# Shaping a minibinder for a DUF721 domain-containing protein

The target was a DUF721 domain-containing protein from Porphyromonadaceae.

Target sequence: MKQSETVKLGEAIASLWDEDPDMYEQLLVHRMMGYLPEVLGNLYRWVVEIRFDEGVLRLRVSSSAVCQELNLRLRELREQINRQLHAELVRVIQVYV

Starting minibinder: DEKEINGALSKMSKAFYKRVLKQIKEVEKEIKEMEEESEEKEFLEEILESLKSLVAIYLRQHQ

Predicted complex (target, then binder):
Amino acid sequence: MKQSETVKLGEAIASLWDEDPDMYEQLLVHRMMGYLPEVLGNLYRWVVEIRFDEGVLRLRVSSSAVCQELNLRLRELREQINRQLHAELVRVIQVYV
Amino acid sequence: DEKEINGALSKMSKAFYKRVLKQIKEVEKEIKEMEEESEEKEFLEEILESLKSLVAIYLRQHQ
């Protein structure tokens, strides 16, 4: 509804972060994994490995064409993921074969 | 068929698992105190579901 409700959601997540940053990050990574099919759409079916460490999301894909396509959209994908998470989890996305 | 896509989550310690259980209780309490359906309540219910999923992952890791 209003900007104040968005702030309340952010504050709830920040509270989890303050008490247990490791748990908060693993929760966010888990939720990110659930959003990837929607974010990547049809291209998700070529993703064969997903790794995340220290803000870097690494996607190994089975198609050079998909790799090339995803590499043109890295900023957009990062922003979409973080928007759905209501958090700045992903700093960098790397896509490779 | 499941892909080898679960490499993003590290193996969870017992101490972390106990903290997840604690957080589940706190989120459940918060949801119960909310009188009306709202966007905030729905978000907390989504968080609760995610926390429960972490419990399931822990148990699978420690079979």

All structures and binding changes described here were computed by a model that judged predicted interfaces, and none was measured.

## The helices and the N-terminal loop

The predicted effect of N6Y, Q23E and F43E on the starting design was weaker binding. Binder N6 had grazed target M33, Q23 had rested on target L16 and M23, and F43 on target I13 and H86. No reliable pose emerged, perhaps because two new carboxylates faced largely nonpolar surface.

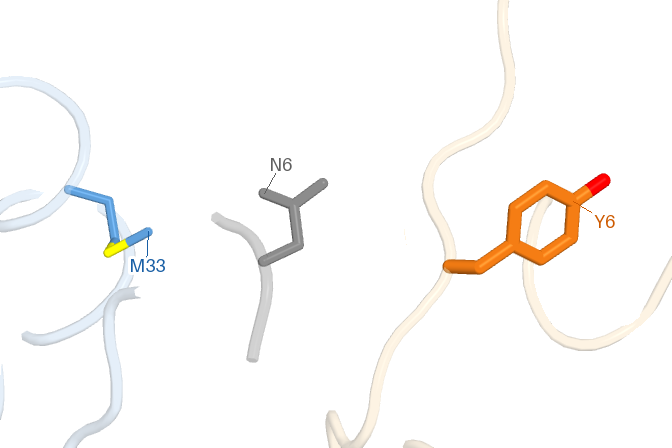
N6Y near target M33, with the variant laid onto the earlier pose; close-ups show old side chains in gray, new ones in orange and target residues in blue. The close-ups each come from a single predicted structure, whose polar contacts are dashed; the text counts only contacts that most of the models share.

The computed effect of M34E, S53D and I57S on binding was detrimental. Binder E34 picked up a faint contact with target E5, while in the second helix D53 still leaned on target H30 and S57 still skimmed it. These similar contacts did not explain the loss.

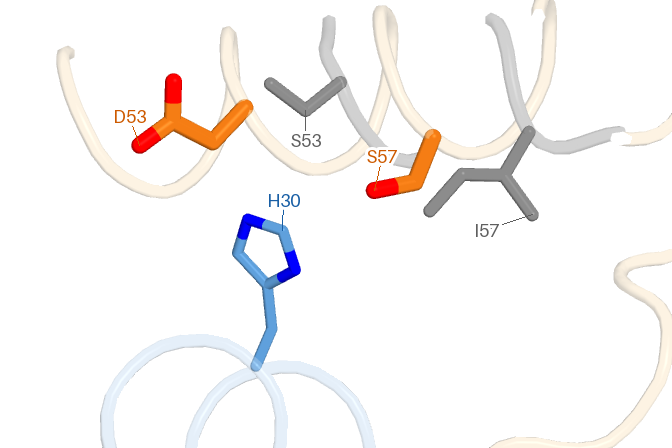
S53D and I57S beside target H30.

The E4D and Q23S variant was predicted to gain a great deal of affinity, and it became the current lead. In the binder's N-terminal loop, E4 had only brushed the target, whereas D4 made a backbone-to-backbone hydrogen bond with target I50, despite the like charge of target E49 nearby. In the first helix, S23 traded target L16 and M23 for packing and a hydrogen bond with target W17. Binder V27 and I47 also reached W17, and E30 met target L16. The smaller serine may have made room for the tryptophan, though neither mutation was tested alone.

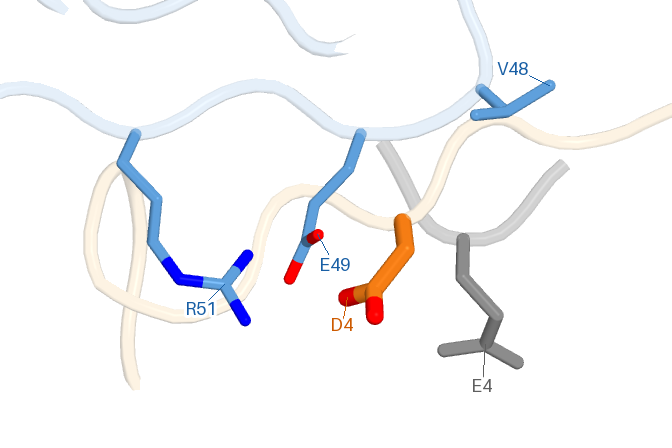
E4D with target V48, E49 and R51.

The expected result of D4G and F16N was much weaker binding. Binder G4 lost the hydrogen bond to target I50, although K3 gained one. F16 had covered target M23 and Q26, while N16 kept M23 and hydrogen-bonded to target D20. A floppier loop, the missing aromatic ring or both could have been responsible.

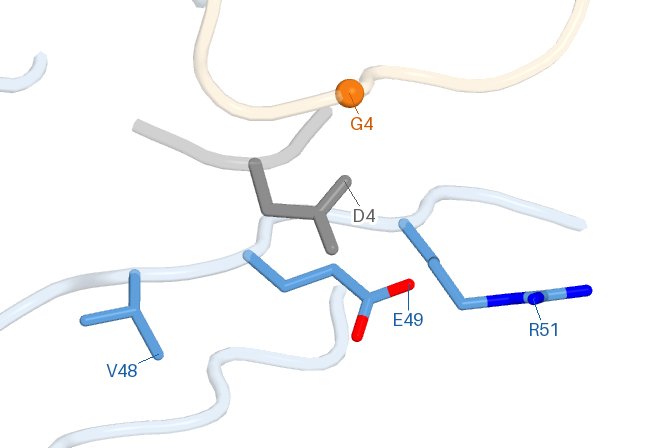
D4G with target V48, E49 and R51.

The modelled effect of K3F and S53Y on binding was severely detrimental, leaving no dependable pose. Binder K3 had hydrogen-bonded to the backbone of target Y44 and V47, which a phenylalanine side chain cannot do. Binder S53 had hydrogen-bonded to target H30, where tyrosine may have been too bulky.

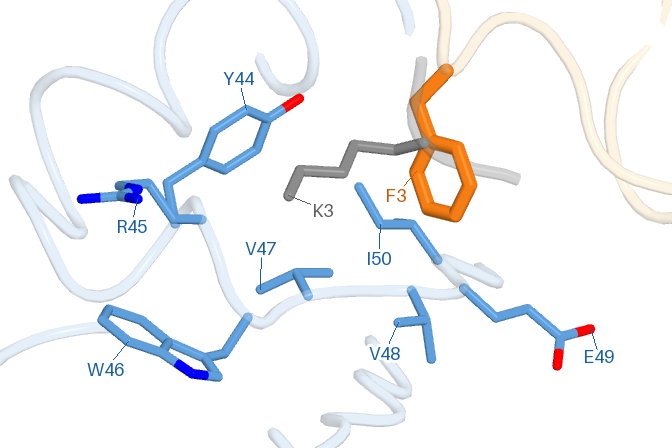
K3F beside the target stretch from Y44 to I50.

## Along the second helix

The L54R variant was predicted to lose much of the current lead's affinity. Binder L54 had lain against target H30, and with arginine the binder could not be placed with confidence. A long cation probably suited this spot poorly, with target R31 next along the helix.

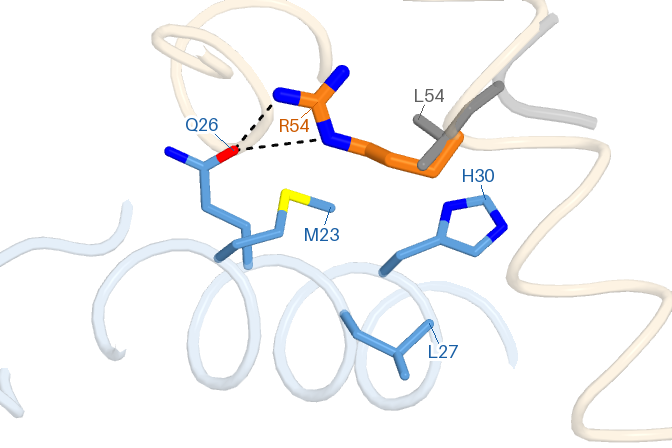
L54R among target M23, Q26, L27 and H30.

The predicted consequence of L54S was also far weaker binding, again without a trustworthy pose. Since a large charged residue and a small polar one both fared badly, leucine's nonpolar bulk against target H30 seemed to be what mattered.

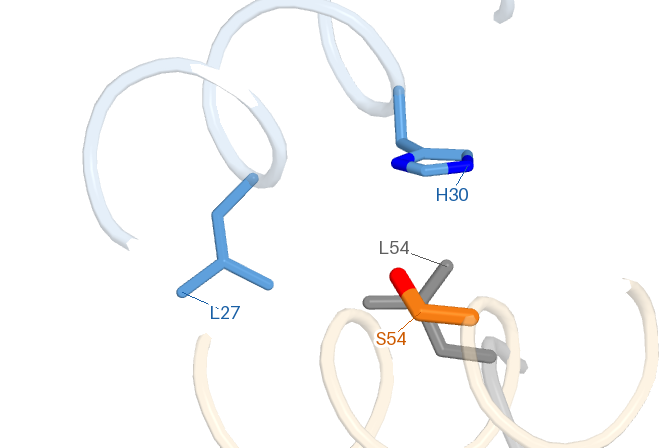
L54S with target L27 and H30.

The computed effect of G7N, E30L and L44A on binding was unfavorable. Binder position 7 stayed clear of the target, and L30 lost the contact with target L16. Binder L44 had sat on target I13, but the shorter A44 merely grazed target L9. The hydrogen bond from binder S50 to target R31 also disappeared. I47 reached target I13, apparently without making up for these losses.

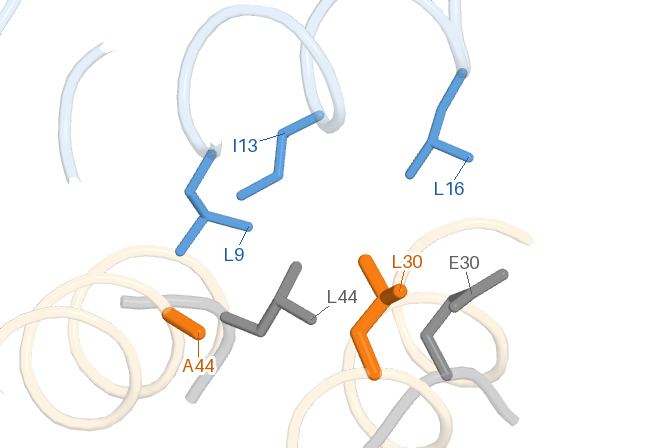
L44A and E30L with target L9, I13 and L16.

The K52F variant was expected to gain affinity, and it became the current lead. Neither side chain at this second-helix position touched the target steadily, and binder K3 lost its contact with target I50, so the contacts offered no explanation. An indirect effect on the binder's own packing was one possibility.

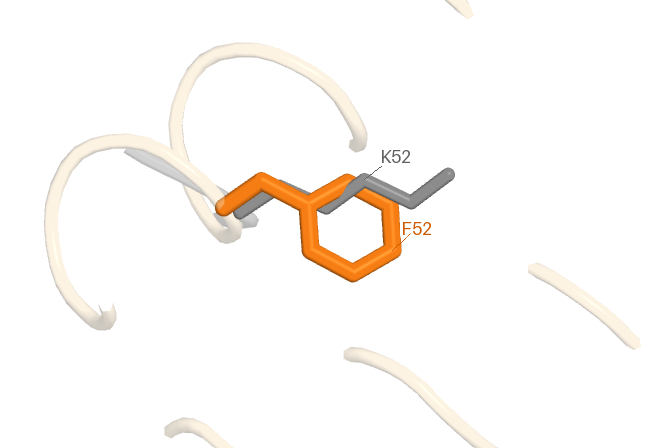
K52F, with no target residue near enough to draw.

The modelled result of L9Y and F43E was much weaker binding. Binder F43 had nestled among target L9, I13 and H86, and E43 held none of them. The pose shifted, with the binder's previously unengaged loop position 9 now meeting target V29 and H30, while S23 and V27 left target W17. The new loop contacts apparently could not replace the lost helix packing.

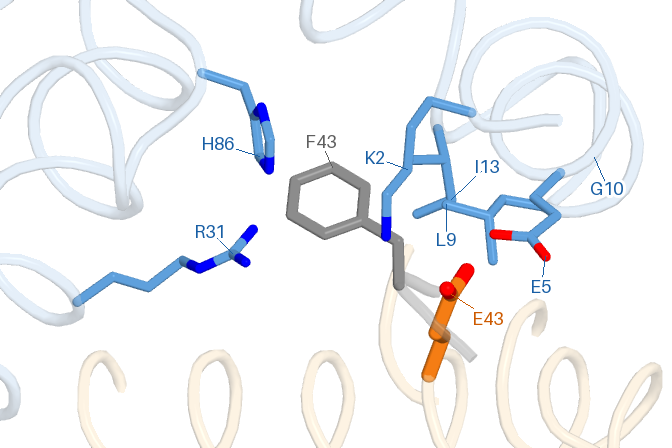
F43E with target residues including L9, I13 and H86.

## The first helix and its neighbors

The predicted effect of F16Q on binding was strongly detrimental. Like asparagine before it, binder Q16 hydrogen-bonded to target D20 and kept target M23, but gave up Q26. The pose shifted, and binder V27, E30 and F43 lost contacts with target W17, L16 and I13, respectively. This single mutation suggested that the ring helped seat both helices in a way a polar bond could not.

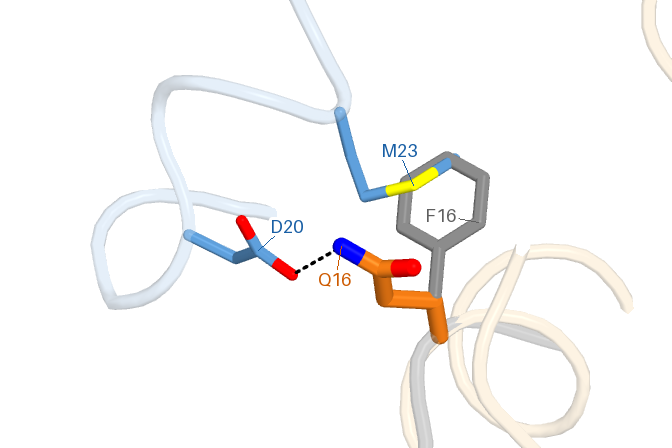
F16Q with target D20 and M23, the old binder laid onto the new pose.

The V27L variant was computed to lose affinity sharply. Binder V27 had pressed against target W17, whereas L27 only skimmed target L16, which binder E30 no longer reached. Binder D4 did gain a salt bridge with target R51. Valine and leucine are both hydrophobic, so size or branching was the probable difficulty.

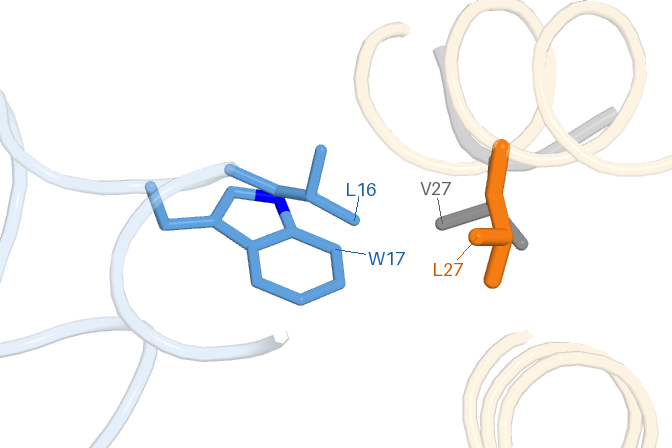
V27L with target L16 and W17.

The expected effect of F16Y, E40I and S50Y was far weaker binding, and no credible pose was found. Binder F16 had contacted target M23 and Q26, E40 had lain on target L9, and S50 had hydrogen-bonded to target R31. Tyrosine in place of a small serine may have crowded the interface, but any of the three mutations could have contributed.

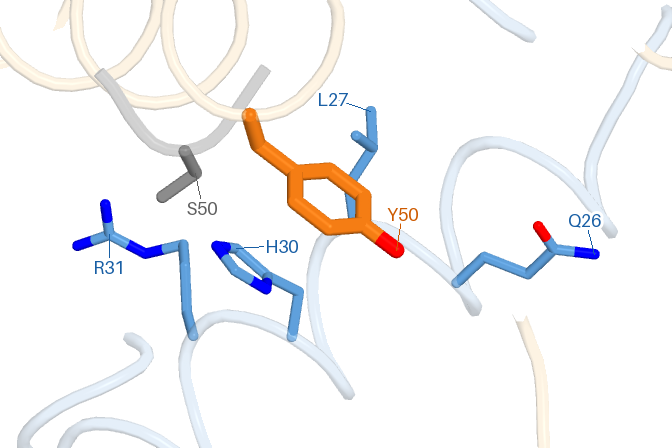
S50Y with target Q26, L27, H30 and R31.

The modelled effect of I5M, S23Q and I57Y on binding was highly unfavorable. Binder M5 kept target M33 and I50, and Y57 remained at the fringe of target H30. The restored Q23 touched target W17 and M23 but lacked serine's hydrogen bond, while binder V27 and E30 lost their partners. Disturbed packing along the first helix was a plausible cause.

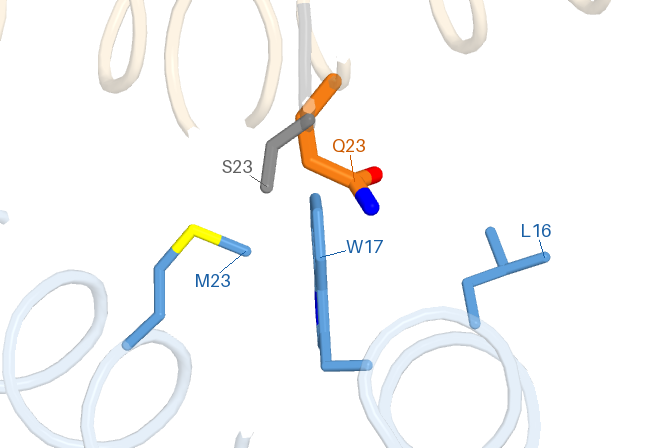
S23Q with target L16, W17 and M23.

The E30Q and L51Y variant was predicted to suffer a large loss of affinity, and its pose was uncertain. Binder E30 had rested on target L16, and L51 on target L27. A larger ring with a hydroxyl may have spoiled the leucine-to-leucine fit, though its effect was not separated from that of E30Q.

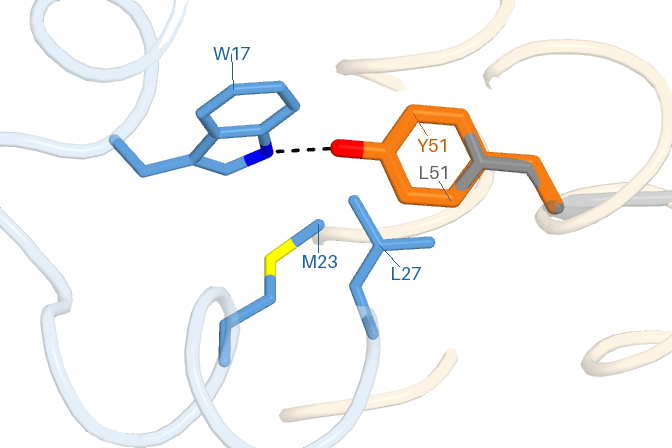
L51Y with target W17, M23 and L27.

The computed result of K3W, S23M and E30K was stronger binding, and this design became the current lead. Binder W3 gave up lysine's hydrogen bonds and just brushed target I50, while K30 left target L16 for a faint contact with S15. Binder M23 exchanged target W17 for a broad patch formed by target L16, E19, M23 and Y24. In the shifted pose, binder F43 reached target L16 and E40 reached target K8, although E26 came near the like charge of target E19. Methionine's flexible, nonpolar chain may have suited that patch, but the gain belonged to the three mutations together.

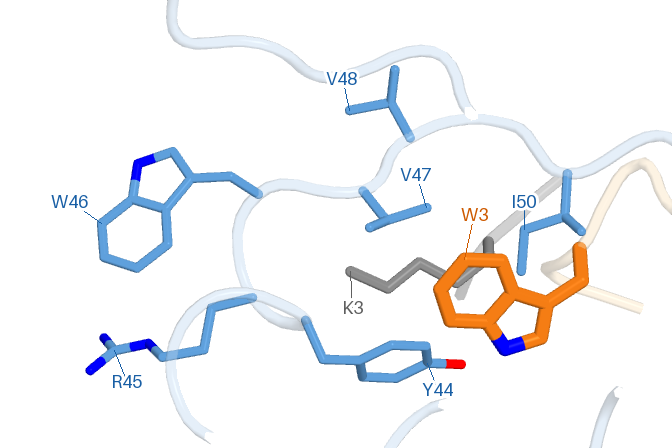
K3W with target Y44 through V48 and I50.

## The loop leading into the first helix

The predicted effect of M12I on binding was very detrimental. Neither residue made a lasting target contact, yet binder V20, M23 and E40 lost their contacts with target M23, E19 and K8, respectively. The branched isoleucine may have acted indirectly by reshaping the loop.

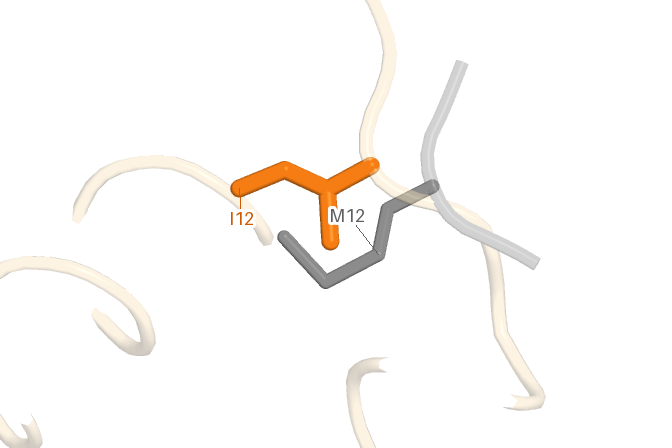
M12I, with no target residue near enough to draw.

The L9Y variant was expected to keep roughly the affinity of the current lead, and it was not carried forward. Binder L9 had no steady partner, and Y9 only grazed target Q26 and H30. This pointed to F43E as the likelier cause of the earlier paired loss, although the lead had changed in between.

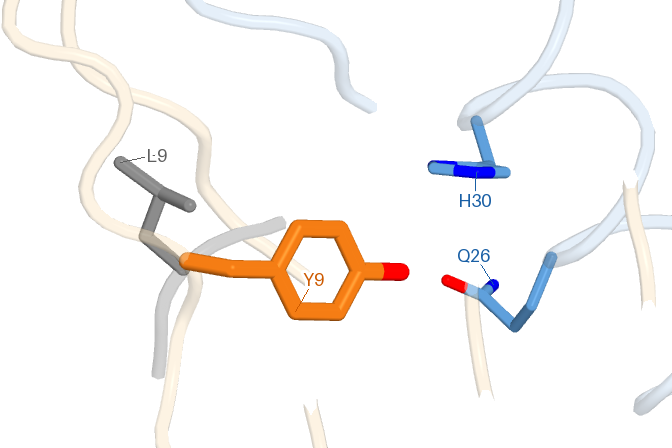
L9Y with target Q26 and H30.

## The whole interface

The best design carried K3W, E4D, Q23M, E30K and K52F relative to the start. It was predicted to bind far more strongly, with a confidently modelled interface.

Final sequence: DEWDINGALSKMSKAFYKRVLKMIKEVEKKIKEMEEESEEKEFLEEILESLFSLVAIYLRQHQ

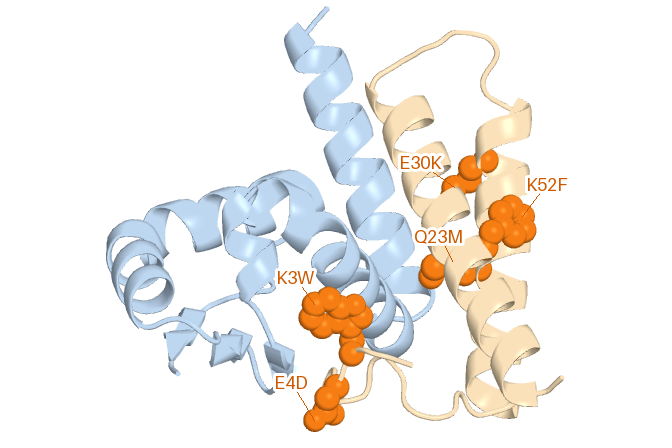
The final complex, with the target in pale blue, the binder in pale orange and side chains that differ from the start as orange spheres.

The predictions favored a well-fitted nonpolar face against the target's helices. In the binder's first helix, that meant phenylalanine at 16 and valine at 20 on target M23. Position 23 did well as serine against target W17 or, in the best design, as methionine reaching target L16 and Y24, each introduced with other mutations. In the second helix, F43 covered target L9, I13, L16 and H86, while the aliphatic I47, L51 and L54 gathered around target L27.

Polar contacts bordered this face. Binder D4, R19 and E46 formed salt bridges with target R51, D20 and R31, respectively, and the small serines at 50 and 53 hydrogen-bonded to target R31 and H30.

The predictions disfavored polar replacements for binder F16 or L54, and even the conservative V27L and M12I. Designs with glutamate at 43 or tyrosine at 50, 51 or 53 also fared poorly, though these appeared only in combinations. At this target, the model generally rewarded preserving helix packing over adding hydrogen bonds at its expense.